Interviewer: The target is a response regulator receiver domain-containing protein from Halomonas, with the sequence: MVRVFVVEDHPLMRDMLSEFLATEEGIEVVGVVESAEAALERLPDPLPDLFLIDMSLPGMSGIELLRQLREREPGSCCAMLSGHGEKHYVEQALNAGARGYILKGEPDELPLAIQRISHGERFVSHELQR

The starting minibinder is: NNSGYTRKEIKRLLRKWFKRLRRRHGKMEGLRIMRRFLKKFFTEEEFEEYFNFLLYVAENEGDGDDDQ

Structure prediction before any mutation:
């Protein structure tokens, strides 16, 4: 059972991600928030196994949230979500310590990515690999 | 909210997510789930546009890879 925490500002996507993941065997959604600031304020106890963080958050960016989570909770595992991915954004996320970079437009990859990352692997959506 | 999604981008996402739901739960349950999301977040006019689009997808597009 992988405990997942979702950070997504778009209300439709937030609801769809939450509901979609809740139907996946082996995944438990333990938190869903609309901003990086809310995530830092409402960290669950125990901590999630994985943070799924939207790249395009208003206010504090997804990359900045990733950095703060890793600083405050060393061993925090984070993967980035993107509506569109460009190759330099993937490298930026991975260099900041993300364990994955997943396209929201490829929902079939999301459960696979979560399982692989939970086992210590890195995952980048297939479309973004060369 | 100011997420920046265009109508075209929303339809692309809805198509992909509906097709995933259809594969897992069947057409009727997939449409029921999508209707609930759309009704929650869109005006009546937007809901009609997006849900009619998904009805079209349900009747005219298979579960295979999206050509576009």
């Amino acid at each position: 059972m992988v405990r997942v925490f979702v950070v997504e500002d778009h209300p439709l996507m937030r609801d769809m991600l939450s509901e979609f993941l809740a139907t996946e065997e082996g995944i438990e959604v333990v938190g869903v928030v609309e901003s990086a600031e809310a995530a830092l304020e409402r960290l669950p106890d125990p901590l999630p196994d994985l943070f799924l963080i939207d790249m395009s958050l208003p206010g504090m960016s997804g990359i900045e949230l990733l950095r703060q989570l890793r600083e405050r909770e060393p061993g925090s595992c984070c993967a980035m979500l993107s509506g569109h991915g460009e190759k330099h954004y993937v490298e930026q996320a991975l260099n900041a310590g993300a364990r994955g970079y997943i396209l929201k437009g490829e929902p079939d990859e999301l459960p696979l990515a979560i399982q692989r990352i939970s086992h210590g692997e890195r995952f980048v959506s297939h479309e973004l690999q060369r | 909210n100011n997420s920046g999604y265009t109508r075209k981008e929303i339809k692309r996402l809805l198509r992909k997510w509906f097709k995933r739901l259809r594969r897992r739960h069947g057409k009727m349950e997939g449409l029921r789930i999508m209707r609930r999301f759309l009704k929650k977040f869109f005006t009546e006019e937007e809901f009609e546009e997006y849900f009619n689009f998904l009805l079209y997808v349900a009747e005219n597009e298979g579960d295979g890879d999206d050509d576009q």

Every structure and binding outcome here is computed, not measured.

In the first trial, how does the binder mutation R20F affect binding?

Designer: Favourably: predicted binding improves. The arginine, on helix 1, forms salt bridges with target E24 and D108. Phenylalanine gives these up but stays against both residues and adds target P107 and P111. The prolines offer a nonpolar surface, which probably suits a ring better than a charged group. This variant becomes the current lead.

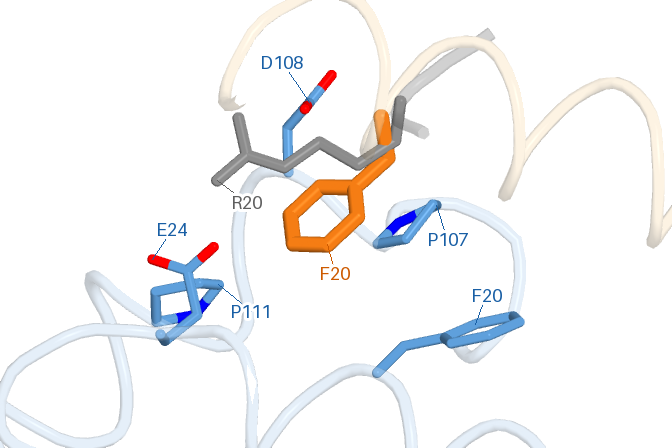
R20F, with the old side chain in gray, the new one in orange, and target F20, E24, P107, D108 and P111 in blue. Each close-up shows one of several predicted models, with close polar atoms joined by dashes; a bond that most other predictions lack is treated as absent in the text.

Interviewer: Does adding F41N strengthen the binder's hold?

Designer: Yes, the modelled hold is stronger. The phenylalanine on helix 2 touches target P11, L12 and D15, and asparagine retains L12 and D15. Elsewhere, binder L13 and L14 come against target M16. A small polar amide may be a better neighbour for the acidic D15, or may let the helices settle differently. F41N joins the current lead.

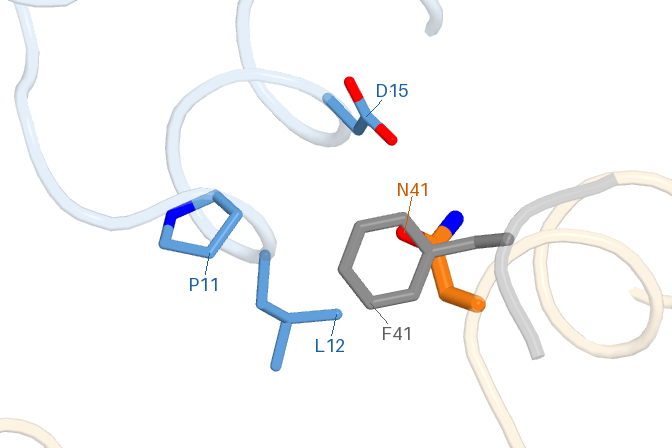
F41N, shown with target P11, L12 and D15.

Interviewer: True or false: L13V costs the binder some binding.

Designer: True, and the predicted loss is large. This helix 1 leucine reaches target M13 and M16, whereas valine reaches only M16. Valine is still hydrophobic, but it is shorter and less suited to a helix, so it probably covers the methionines poorly. The current lead keeps L13.

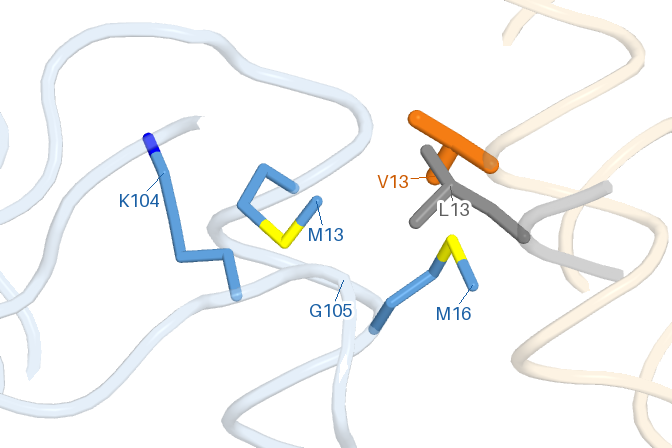
L13V, shown with target M13, M16, K104 and G105.

Interviewer: How would you characterise the effect of I10M?

Designer: As favourable, with better computed binding. Both side chains rest against target L12, but the binder shifts its position. Binder L13 now meets target K104, binder K16 meets target G105, and binder L13 and L14 leave target M16. The flexible methionine may allow a better overall fit, though its own contact doesn't explain the gain. I10M is carried forward.

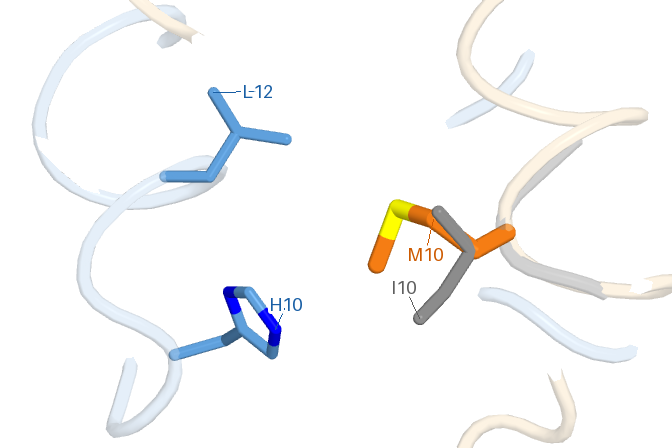
I10M, with the old binder laid onto the new pose and target H10 and L12 drawn.

Interviewer: Does L21F tighten the grip on the target?

Designer: Yes, it is predicted to. The leucine has no consistent target contact, while phenylalanine extends from helix 1 to target M16, E19 and F20. Binder W17 also trades target F20 for L110. The larger ring seems to fill a mostly nonpolar space that leucine leaves open. The current lead takes on L21F.

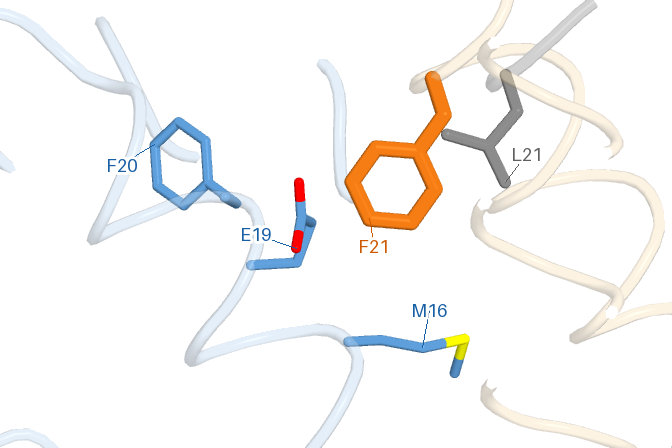
L21F, shown with target M16, E19 and F20.

Interviewer: True or false: F37W gives up some binding.

Designer: True, some predicted binding is lost. The helix 2 phenylalanine lies across target D15, M16 and E19. Tryptophan exchanges D15 for target L12 and adds a hydrogen bond to E19. However, binder L13 and W17 both lose target M13, suggesting that the extra bulk disturbs the seating of helix 1. F37 stays.

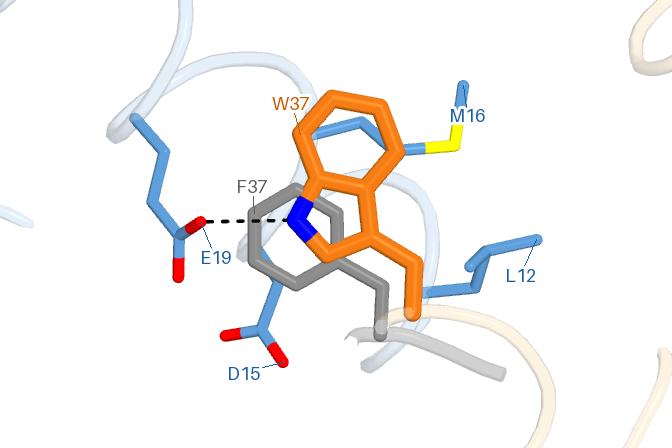
F37W, shown with target L12, D15, M16 and E19.

Interviewer: What effect does the binder mutation F20V have?

Designer: A neutral one: modelled binding is essentially unaltered. Valine touches target F20, P107 and D108, just as phenylalanine does. A compact hydrophobic side chain apparently serves here as well as an aromatic ring. With no clear gain, the current lead keeps its phenylalanine.

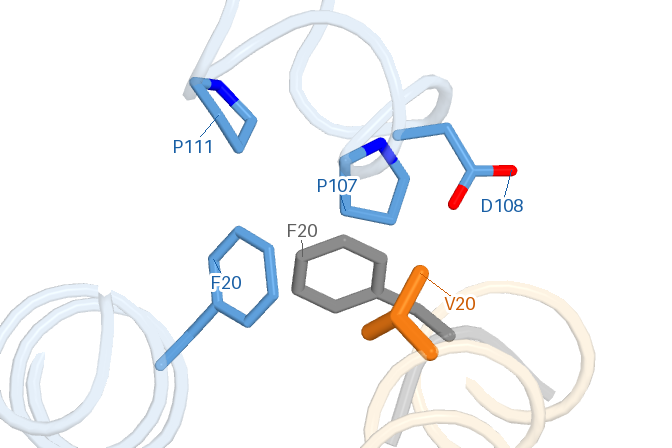
Binder F20V, shown with target F20, P107, D108 and P111.

Interviewer: Does S3N strengthen binding?

Designer: No, predicted binding stays roughly where it was. Serine and asparagine both lean against target H10 from the binder's N-terminal loop, and no other contacts change. Either small polar residue seems adequate, and S3 remains.

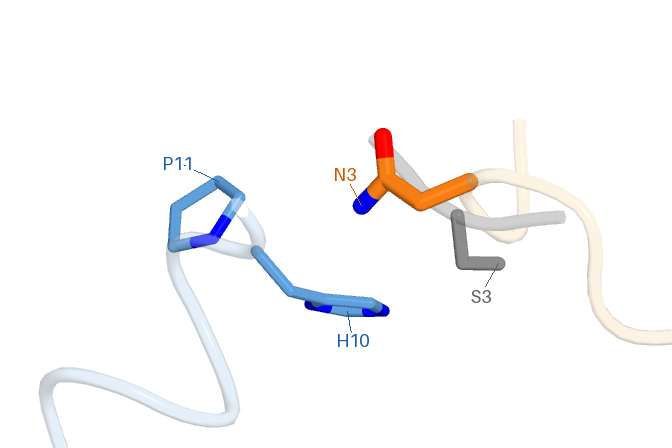
S3N, shown with target H10 and P11.

Interviewer: True or false: F21H weakens the binder's hold.

Designer: True, computed binding falls sharply. Phenylalanine sits against target M16, E19 and F20, but histidine makes no lasting contact with the target. Binder L13 also comes away from target M13 and M16. Histidine is probably too small and polar for this patch, so having a ring is not enough. The current lead retains F21.

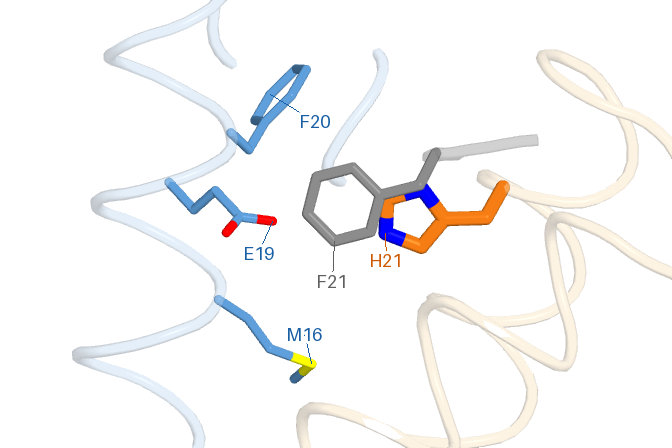
F21H, shown with target M16, E19 and F20.

Interviewer: Characterise the effect of N2M.

Designer: Neutral, with little change in expected binding. The asparagine only grazes target H10 and P11. Methionine comes with a backbone hydrogen bond to H10, but that may be worth little near a chain end that is likely to be mobile. The mutation is not kept.

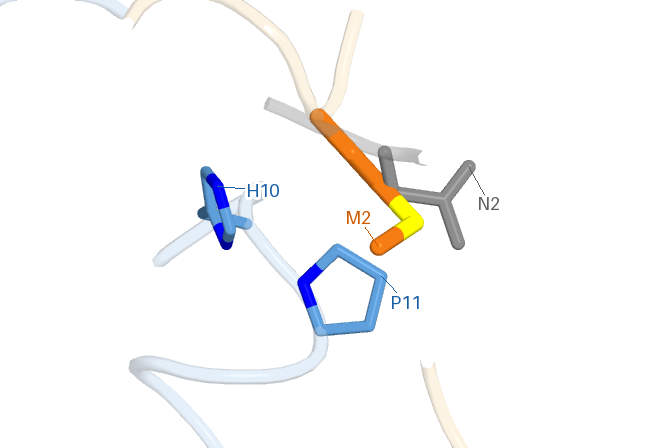
N2M, shown with target H10 and P11.

Interviewer: Does W17L make the binder hold on more firmly?

Designer: No, predicted binding gets far weaker. The tryptophan nestles among target M13, M16, L17, P107 and L110, and hydrogen bonds to the backbone of target K104. With leucine, the binder cannot be placed reliably, so there are no new contacts to interpret. Leucine lacks both the broad ring and its NH donor, which plausibly removes a central anchor. W17 stays.

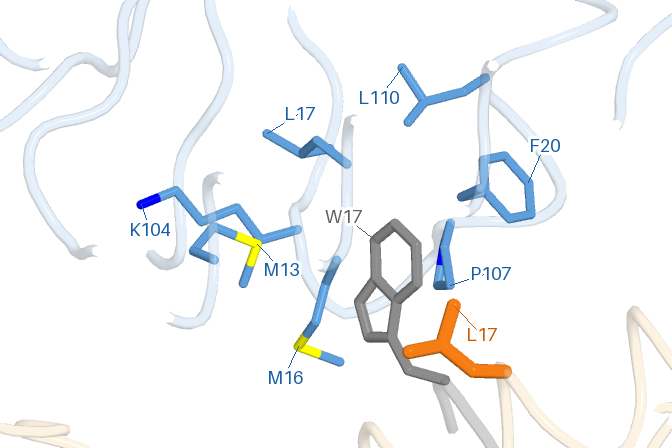
Binder W17L, shown with target M13, M16, L17, F20, K104, P107 and L110.

Interviewer: True or false: N52Q costs some binding.

Designer: False; binding is predicted to be retained. This position is on helix 3, and neither amide engages the target in any sustained way, so the extra length probably has little to affect. The current lead is unchanged.

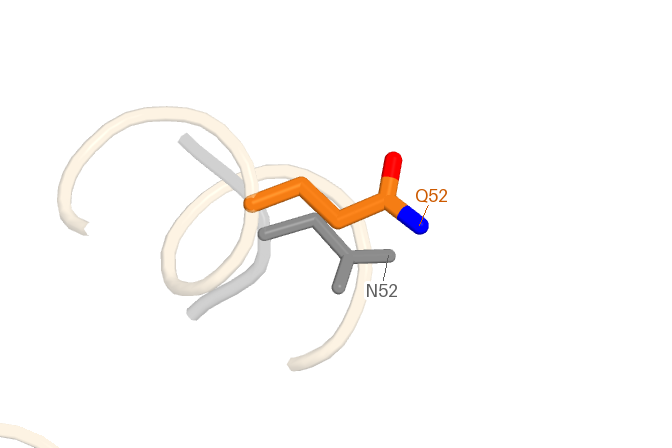
N52Q, with no target residue near enough to be drawn.

Interviewer: How does the binder mutation F20M affect binding?

Designer: Unfavourably: modelled binding suffers. Methionine keeps the same neighbours, target F20, P107 and D108, so its own contacts don't account for the drop. Nearby, binder L13 and F21 lose target M16, and binder W17 loses target L110. Since valine is tolerated, the trouble may be methionine's flexibility, which could give the surrounding side chains less support. Phenylalanine remains.

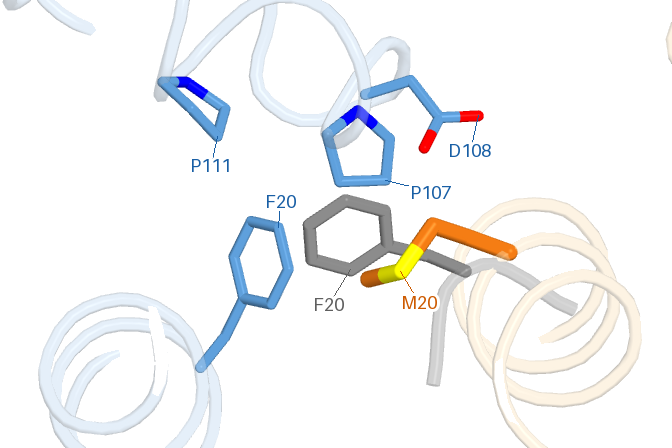
Binder F20M, shown with target F20, P107, D108 and P111.

Interviewer: Does L13A improve the hold on the target?

Designer: No, the computed hold is much weaker. Leucine presses against target M13 and M16, while alanine only brushes target M13 and G105. New salt bridges from binder R12 to target E106 and E127 do not make up the difference. Together with the valine result, this suggests that the position needs leucine's hydrophobic reach. The current lead keeps it.

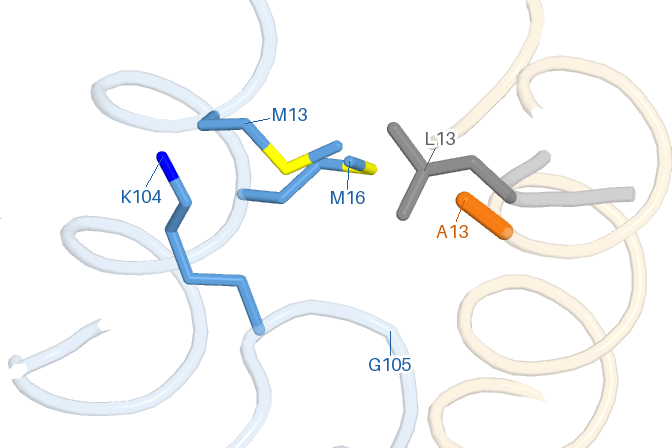
L13A, shown with target M13, M16, K104 and G105.

Interviewer: True or false: the binder loses some binding with F20Y.

Designer: True, it is predicted to lose a great deal. Tyrosine preserves the contacts with target F20, P107 and D108 and adds a hydrogen bond to target E24, while binder R24 slips off target F20. Those changes hardly explain so large a drop. Possibly the hydroxyl is awkward to fit, or costs more to strip of water than its new bond repays. The mutation is left out.

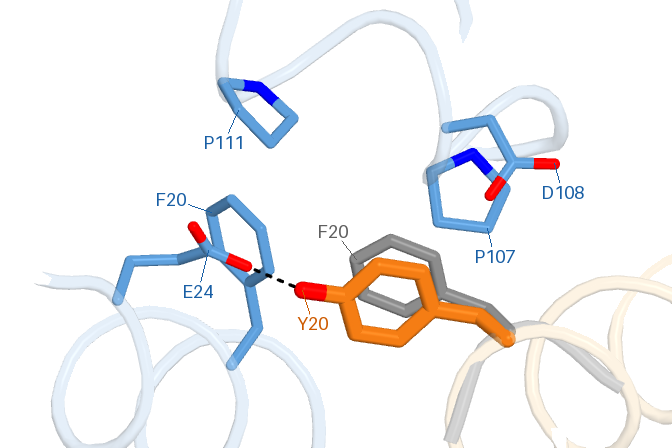
Binder F20Y, shown with target F20, E24, P107, D108 and P111.

Interviewer: What is the effect of N2S?

Designer: It is neutral, leaving predicted binding about the same. Asparagine skims target H10 and P11, and serine has no persistent contact. As with methionine, the side chain here seems to matter little, and N2 stays.

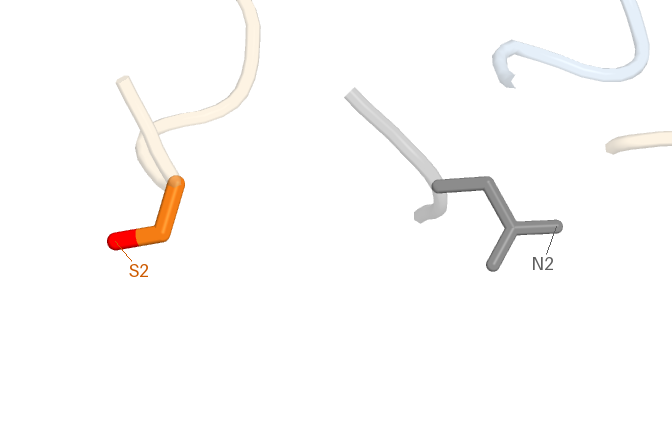
N2S, with the old binder laid onto the new pose and no target residue near enough to be drawn.

Interviewer: Which design ranks best overall?

Designer: The one carrying I10M+R20F+L21F+F41N. It is predicted to bind far better than the starting design, and its interface is modelled with confidence. Its sequence is: NNSGYTRKEMKRLLRKWFKFFRRRHGKMEGLRIMRRFLKKNFTEEEFEEYFNFLLYVAENEGDGDDDQ

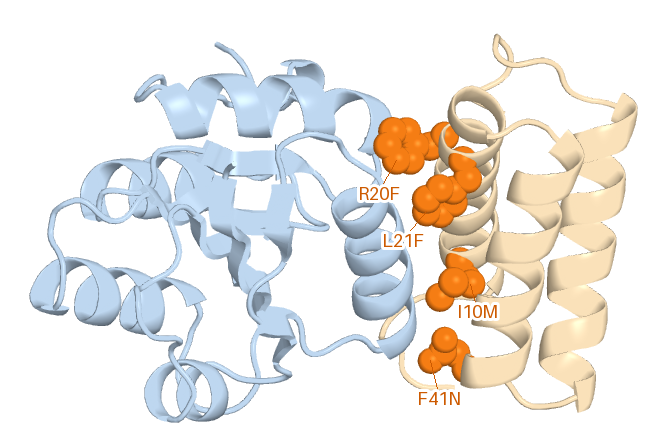
The whole final complex, with the target in pale blue, the binder in pale orange and the side chains that differ from the start as orange spheres.

Interviewer: What does this target want from a binder?

Designer: The predictions favour a hydrophobic face on helix 1, fitted to the target's surface around M13, M16, F20 and P107. Binder L13, W17 and F21 appear to carry it: leucine for reach, tryptophan for broad contact and a hydrogen bond to the target backbone, and phenylalanine for a large nonpolar ring. Binder position 20 does best with phenylalanine or valine, and position 10 prefers methionine to isoleucine.

On helix 2, they favour phenylalanine over tryptophan at position 37, and asparagine over phenylalanine at 41, where the final model shows a hydrogen bond to target D15. Around this core, binder K16, R23, R24, R36 and K40 pair with target E106, D108, E24, E19 and D15 respectively, although no trial tests them directly. The mutations tried at binder positions 2, 3 and 52 make little difference.

The predictions argue against shortening binder L13, replacing W17 with leucine, putting histidine at 21 or enlarging F37. At binder position 20, they disfavour arginine, methionine and tyrosine. An extra hydrogen bond or salt bridge is no assurance of a gain on this surface, where the predictions most favour nonpolar side chains of well-matched size and shape.